The binder covers a mostly helical surface of ATP synthase subunit delta from Saprospirales, where aromatic and aliphatic side chains lie among charged ones. It is a 65-residue minibinder that meets this surface mainly through its third helix. All structures and binding outcomes here are computed, and none is an experimental measurement.

Target sequence: MSVSRIASRYAKSLIDFAQENNNLEEVKNDMAVLDKALESRDLVMLLKSPIVNELKKKEIFKVVFAGKLSVTTLGFLNIILNKGREKYIPAISNEFEVQYKLMKGISDVTLTTASPISEANLASIKDKLLSSNETAQQVDIETVVDPSILGGFIIEIGDKLYNDSITYKLSQMKKQFKGTQHEGAI

Starting binder: MDKEIEKLIKKVKKKADKFSDEDLELAEELVKQMKAGSDEAEEELTELLVIVEVKEELKELEKEE

This is the structural model for those sequences.
């Protein structure tokens, strides 16, 4: 069984428990704190280390997360440590976010523009995304400014990409022009 | 059959009512594969049992509050 399938079952267990206890949003915020902490290579290497004993890992977790995580979330992590399954914690954090967003109907969108987008234009794009078949009932839009696209925009929804930049349009026009000339000349 | 395998099956039977219907069906299939000599099935069944134990300990954690 793959690591992601194991992690998926752990994440579902936490979500179901948090739903039953009506503290899902608190746990979700805690898992965001955990996910941020897991950007540390040192913490991830600690979790995967076979040399660092369980008691020491628990002490480090207590110091790192003291006053930052709820009793539910910290208790869950400690139970996983007691079972010797802490190597799965990074994957569990990722699966929790995936399952939470799927359950809440949230689509992640990245909008790239050549210059800062106005609030009015952002709201218009958000309304179009919400009315389309490409997103769920809610969207979480991250904006990125990249002057190299010259103009237009790039929209990424999950693994799908919609490139309407000026740079892309010019590139497509050049390919059509060169492809037609090569086929006709030969 | 290995005594370690028999102990694992006994633990699963003790906790059978703690599994979802889907996970119980998976556990039964894994027991069949494990008896046929699959080391992968033994490992997977072990992880499934641990997940059930984690669920139980989460519930106990709340009752202590």
């Amino acid at each position: 069984m793959s690591v992601s399938r194991i992690a998926s079952r752990y994440a579902k267990s936490l979500i179901d428990f948090a739903q039953e206890n009506n503290n899902l949003e608190e746990v979700k915020n805690d898992m965001a704190v955990l996910d941020k902490a897991l950007e540390s290579r040192d913490l991830v290497m600690l979790l995967k280390s076979p040399i660092v004993n369980e008691l020491k890992k628990k002490e480090i977790f207590k110091v790192v997360f003291a006053g930052k995580l709820s009793v539910t979330t910290l208790g869950f992590l400690n139970i996983i440590l007691n079972k010797g399954r802490e190597k799965y914690i990074p994957a569990i954090s990722n699966e929790f976010e995936v399952q939470y967003k799927l359950m809440k109907g949230i689509s992640d969108v990245t909008l790239t523009t050549a210059s800062p987008i106005s609030e009015a234009n952002l709201a218009s794009i958000k309304d179009k995304l919400l009315s389309s078949n490409e997103t769920a009932q809610q969207v979480d839009i991250e904006t990125v400014v990249d002057p190299s696209i010259l103009g237009g925009f790039i929209i990424e929804i999950g693994d799908k990409l919609y490139n309407d930049s000026i740079t892309y349009k010019l590139s497509q026009m050049k390919k059509q022009f060169k492809g037609t000339q090569h086929e006709g000349a030969i | 059959m290995d005594k370690e395998i028999e102990k694992l099956i006994k633990k699963v039977k003790k906790k059978a009512d703690k599994f979802s219907d889907e996970d119980l069906e998976l556990a039964e299939e894994l027991v069949k594969q494990m008896k046929a000599g699959s080391d992968e099935a033994e490992e997977e069944l072990t992880e499934l049992l641990v997940i059930v134990e984690v669920k139980e300990e989460l519930k106990e954690l709340e009752k202590e509050e």

Every replacement is made in the binder. Each variant is built on and compared with the parent sequence, the best design up to that point.

## Variant 1

Problem: L58, in helix 3, packs against target F17, F76 and I79, while E6 and K14, in helix 1, make no steady contact. How do E6K, K14E and L58M affect predicted binding?

Solution: The variant probably matches the parent sequence, which stays. M58 meets the same hydrophobic residues, as suits a flexible side chain of about leucine's size. K6 and E14 remain off the interface, and binder K59 loses target F17.

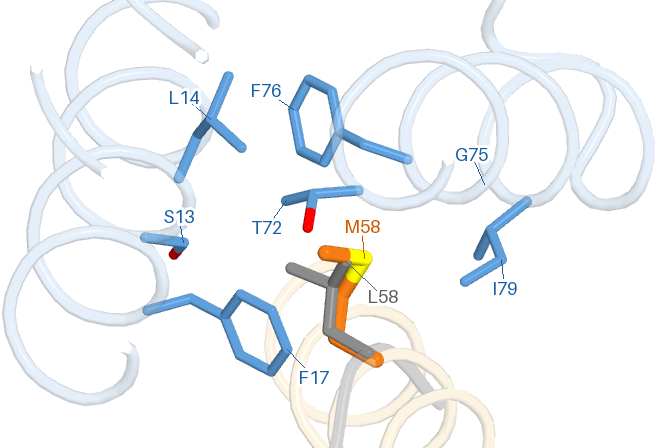
L58M near target F17, F76 and I79, with the old side chain gray, the new one orange and target residues blue. Each close-up shows one of several predicted models, with close polar atoms joined by dashes; the text follows the consensus of the predictions, so the two can differ.

## Variant 2

Problem: L58 lies against target F17, F76 and I79, while K18 in helix 1 and the terminal E65 have no steady partner. Do K18Y, L58M and E65Q improve predicted binding?

Solution: Yes, predicted binding goes up, and this becomes the parent sequence. M58 keeps leucine's contacts, Y18 makes none and Q65 grazes target V71. Binder V54 gains target K83, and binder K59 trades target F17 for a salt bridge with target E20. Since L58M also appears in the neutral variant 1, the other replacements may matter more.

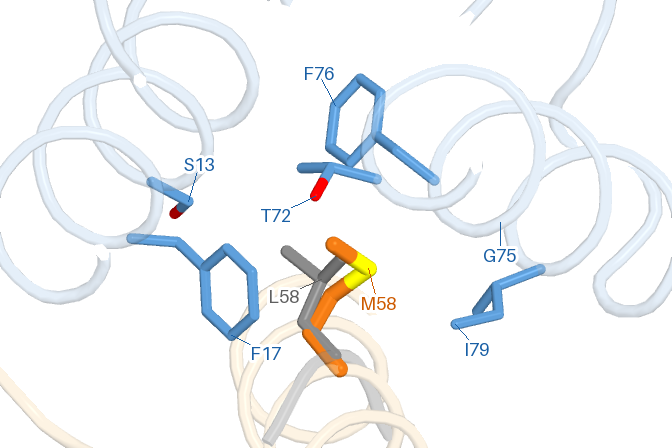
L58M beside target F17, F76 and I79.

## Variant 3

Problem: In helix 3, E47 forms a salt bridge with target R85, and E57 forms one with target K83 while touching target I79. Q65 grazes target V71. Is predicted binding lower or higher after E47L, E57Y and Q65L?

Solution: Much lower, and the variant is dropped. No reliable binding arrangement emerges, so new contacts cannot be read. Removing two carboxylates that face positive target residues is a plausible cause.

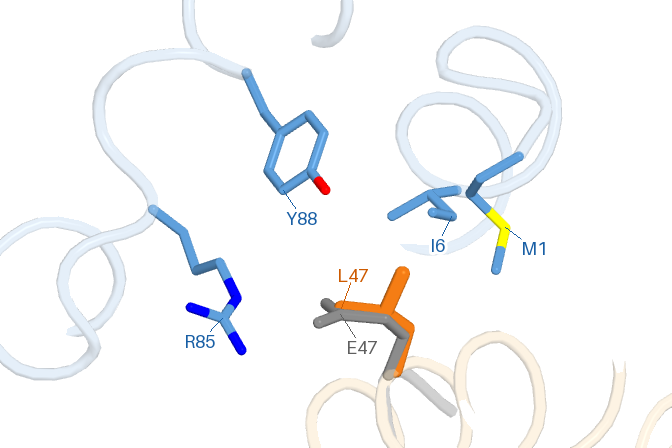
E47L with target M1, I6, R85 and Y88.

## Variant 4

Problem: D23, in helix 2, pairs with target R9, E47 pairs with target R85, and E62, in helix 3, rests on target F17. How does a variant with D23I, E47V and E62M compare with the parent sequence?

Solution: It probably performs far worse and is discarded. The binder cannot be placed with confidence. Hydrophobic side chains cannot balance an arginine's charge, so the loss of either salt bridge could be responsible.

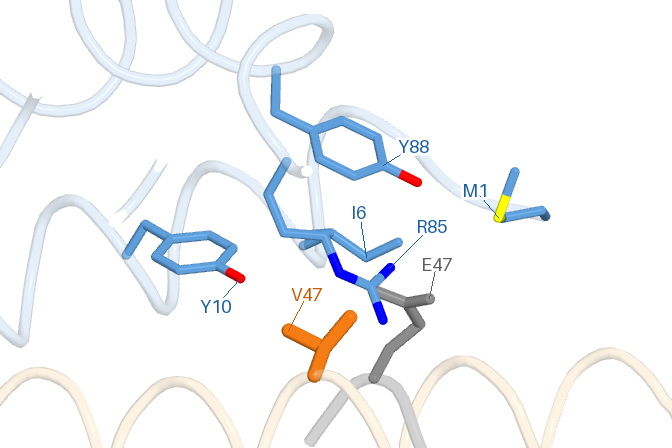
E47V with target I6, Y10, R85 and Y88.

## Variant 5

Problem: E47 pairs with target R85. V54, in helix 3, packs against target Y10, F76, I79 and K83, and M58 against target F17, F76 and I79. Do E47W, V54N and M58L strengthen predicted binding?

Solution: No, it is predicted to be far weaker, with no trustworthy complex, and the parent sequence stays. Leucine has already worked at 58, so suspicion falls on the lost charge at 47 and on a polar asparagine facing a hydrophobic patch.

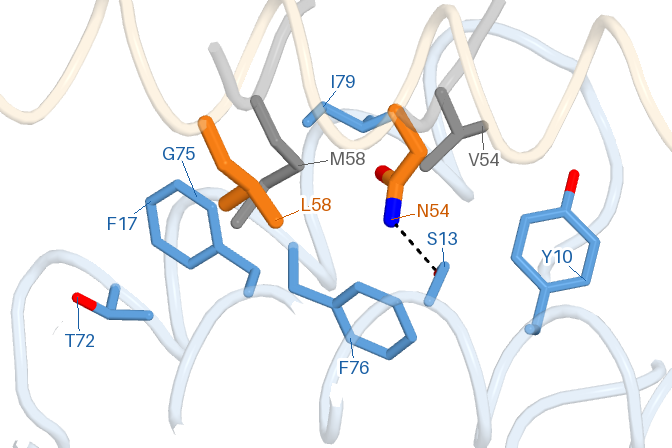
M58L and V54N with target Y10, F17, F76 and I79.

## Variant 6

Problem: L26, in helix 2, brushes target R9. In helix 3, E53 forms a salt bridge with target K83, and L61 lies on target G75 and I79. Is predicted binding lower or higher after L26P, E53D and L61I?

Solution: Lower, so the variant is set aside. I61 adds target V71 and P26 still brushes target R9, but D53 hardly reaches target K83. Binder V54 loses target K83, and binder M58 exchanges target I79 for L14. Aspartate may be too short for the salt bridge, and proline may disturb helix 2.

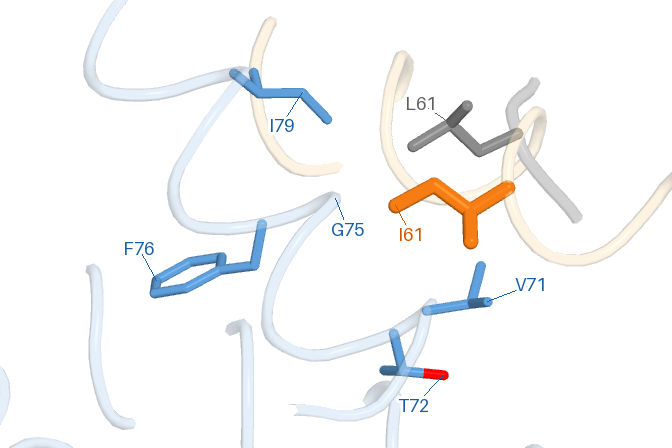
L61I near target V71, G75 and I79.

## Variant 7

Problem: Along helix 3, K55 touches target S13, M58 touches target F17, F76 and I79, and L61 touches target G75 and I79. What do K55T, M58F and L61N do to predicted binding?

Solution: The variant probably ties with the parent sequence and is not adopted. T55 hydrogen-bonds to target S13, and the larger F58 adds target L14 and T72. Binder I51 gains target I6, and binder E62 hydrogen-bonds to target T72. However, N61 only skims target I79, and binder K59 loses its salt bridge. Gains and losses may cancel.

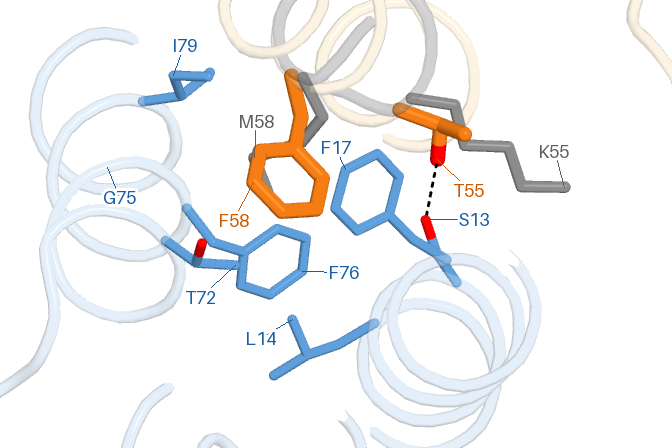
M58F and K55T with target S13, L14, F17, T72, F76 and I79.

## Variant 8

Problem: L26 brushes target R9, E47 pairs with target R85, and E62 rests on target F17. Is the binder expected to hold the target better with L26F, E47A and E62V?

Solution: No, it is expected to bind far worse, and the parent sequence stays. F26 packs against target R5 and R9, and V62 keeps target F17. A47 touches target I6 but cannot form the salt bridge. Neighboring contacts rearrange, with binder V50 losing target R85 and binder V54 losing target Y10. Every variant lacking E47 has fallen sharply, which suggests its charge matters, though it is never replaced alone.

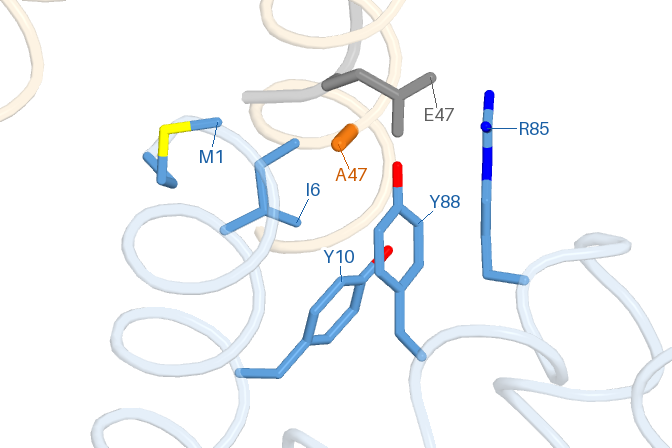
E47A with target I6, Y10 and R85.

## Variant 9

Problem: V50, in helix 3, packs against target K83 and R85, M58 sits on target F17, F76 and I79, and Q65 grazes target V71. Is predicted binding lower or higher after V50I, M58Y and Q65Y?

Solution: Far lower, and none of these is kept. I50 retains valine's partners, Y65 packs on target V71, and Y58 reaches the same residues as F58 did. Binder V54 loses target K83, and binder K59 loses its salt bridge. The contacts do not explain so large a fall, though tyrosine's hydroxyl may be costly to bury at 58.

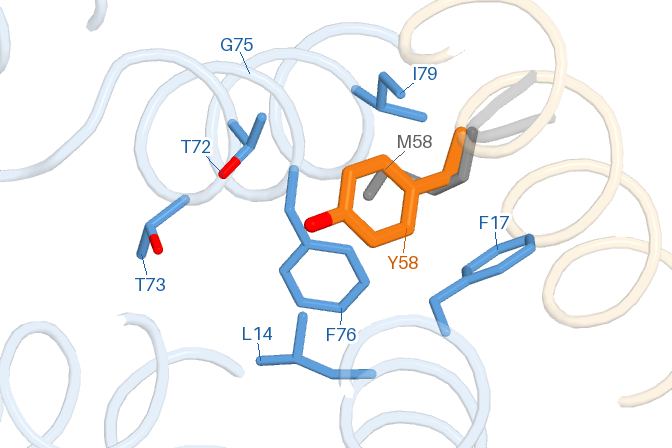
M58Y among target L14, F17, T72, F76 and I79.

## Variant 10

Problem: M34, in helix 2, has no steady target contact. T46, in helix 3, skims target R85, and E62 rests on target F17. How do M34A, T46K and E62A affect predicted binding?

Solution: The variant probably outperforms the parent sequence and takes its place. A62 still touches target F17, A34 and K46 have no steady partners, and binder K59 loses its salt bridge with target E20. No new contact explains the gain. Alanine may stabilize the helices, or suit an aromatic neighbor better than glutamate does.

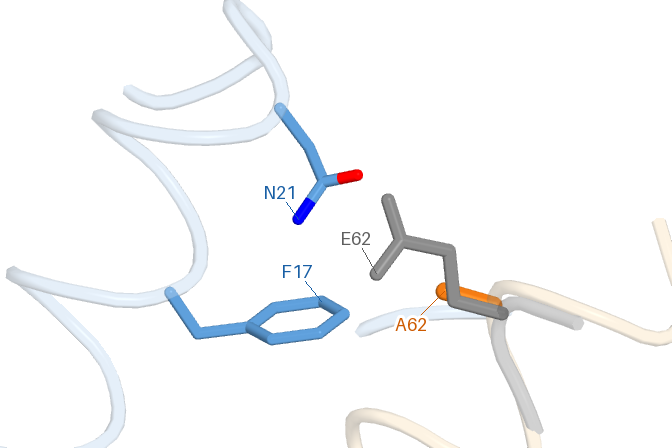
E62A beside target F17 and N21.

## Variant 11

Problem: D21, in helix 2, has no steady partner. E44, in helix 3, packs against target M1 in a loop, and Q65 grazes target V71. Do D21K, E44S and Q65N improve predicted binding?

Solution: Yes, predicted binding rises, and this becomes the parent sequence. S44 hydrogen-bonds to the backbone of target M1, and binder I51 gains target I6. K21 and N65 make no steady contact. The small serine may let the helix sit closer, though its share of the gain is not isolated.

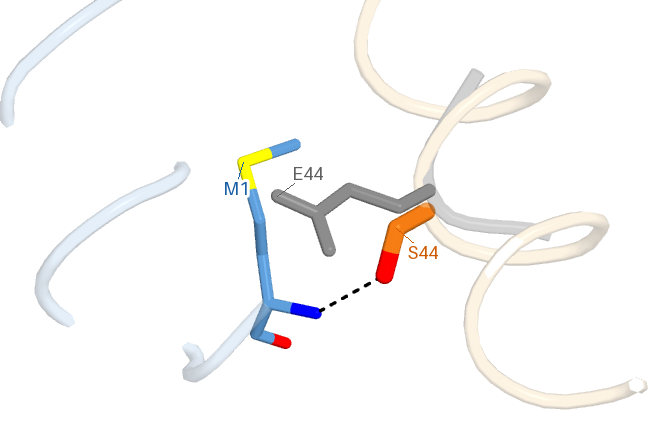
E44S next to target M1.

## Variant 12

Problem: S44 hydrogen-bonds to the backbone of target M1, E53 packs and pairs with target K83, and E64, near the binder's end, has no steady partner. Is predicted binding lower or higher after S44E, E53D and E64N?

Solution: Lower, so the parent sequence stays. E44 returns to packing against target M1 without the hydrogen bond, D53 hardly reaches target K83, and N64 makes no steady contact. Binder I51 loses target I6, and binder V54 loses target K83. As in variant 6, aspartate seems too short, though losing serine may also contribute.

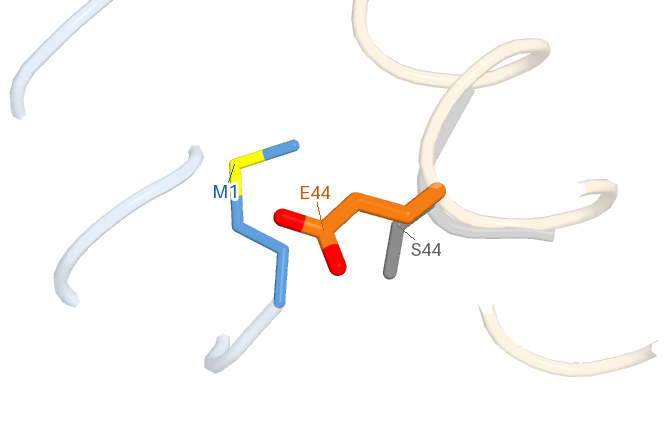
S44E next to target M1.

## Variant 13

Problem: D23 packs and pairs with target R9, S44 bonds to the backbone of target M1, and L61 lies on target G75. How does a variant with D23F, S44E and L61M compare with the parent sequence?

Solution: It probably performs much worse and is dropped. M61 keeps target G75, but F23 finds no steady partner. E44 again only packs against target M1, and binder I51 loses target I6. The fall exceeds that of variant 12, which also has S44E, so the missing salt bridge at 23 is the likeliest extra cost.

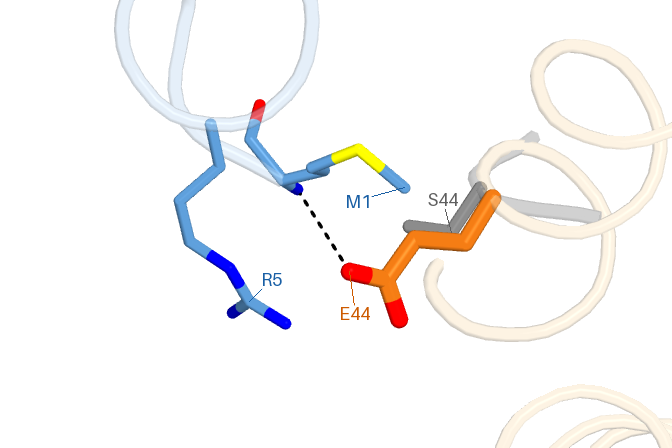
S44E with target M1 and R5.

## Variant 14

Problem: L26 brushes target M1, R5 and R9, V54 packs against target Y10, F76, I79 and K83, and A62 touches target F17. Do L26I, V54I and A62P strengthen predicted binding?

Solution: No, it is predicted to weaken greatly, and the variant is discarded. I26 remains peripheral, I54 loses target F76, and P62 touches target V71 instead of F17. Binder I51 loses target I6, and binder M58 shifts off target I79 toward S13 and L14. Isoleucine may crowd a site that fits valine, and proline may distort the end of helix 3.

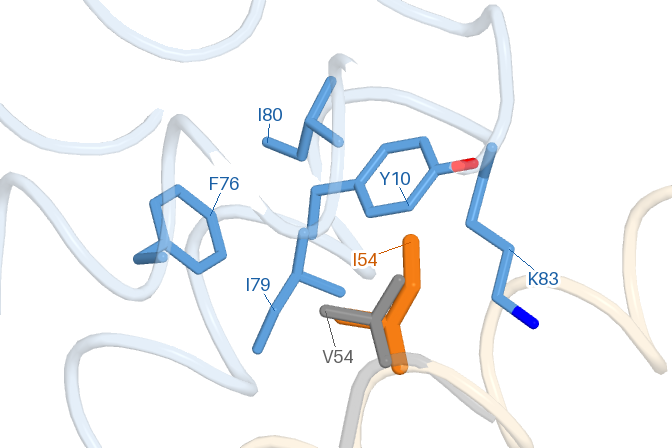
V54I among target Y10, F76, I79 and K83.

## Variant 15

Problem: L61 lies on target G75, while K14 and N65 have no steady partners. Is predicted binding lower or higher after K14E, L61M and N65Q?

Solution: Neither; it is predicted to be essentially the same, and the parent sequence stays. M61 keeps target G75, Q65 grazes target V71, and E14 stays off the interface. These positions seem tolerant, which makes L61M an unlikely cause of the fall in variant 13.

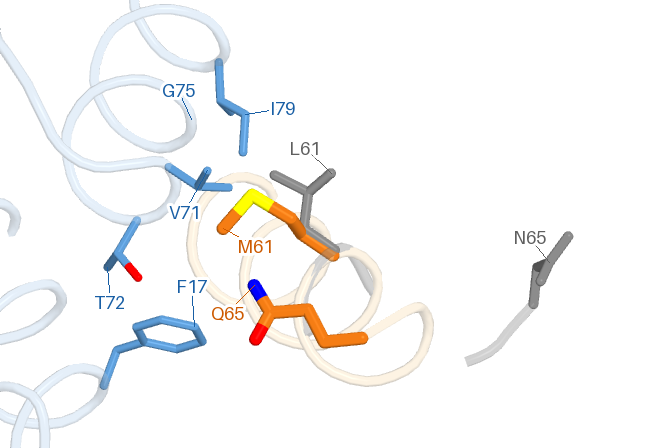
L61M and N65Q with target V71, G75 and I79.

## The resulting design

Variant 11 is the best overall, with a confidently modelled interface and far better predicted binding than the start. It carries K18Y, D21K, M34A, E44S, T46K, L58M, E62A and E65N.

Final binder: MDKEIEKLIKKVKKKADYFSKEDLELAEELVKQAKAGSDEAEESLKELLVIVEVKEEMKELAKEN

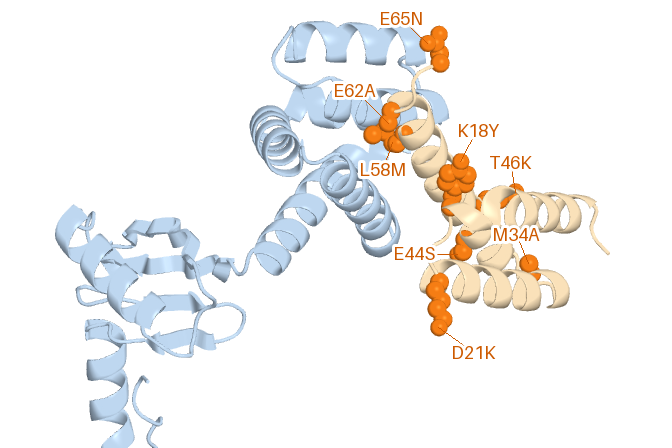
The final complex, with the target pale blue, the binder pale orange and the side chains that differ from the start as orange spheres.

## What the target wants

The predictions favor a hydrophobic stripe along binder helix 3, with V50, I51, V54 and M58 covering target I6, Y10, F17, F76 and I79 and the nonpolar parts of K83 and R85. Valine appears to suit 54, while 58 accepts leucine, methionine or phenylalanine.

Around that stripe, they favor acidic binder residues facing the target's positive charges: D23 for R9, E47 for R85, and E53 and E57 for K83. Small side chains do well at the edges, with binder S44 at the backbone of target M1 and binder A62 against target F17. Position 61 accepts leucine or methionine.

The predictions disfavor removing those acids, shortening E53, putting proline in the helices, placing a polar or larger residue at 54, and possibly tyrosine at 58. Because replacements always come in groups, each preference is an inference, best supported where it recurs, as it does for E47.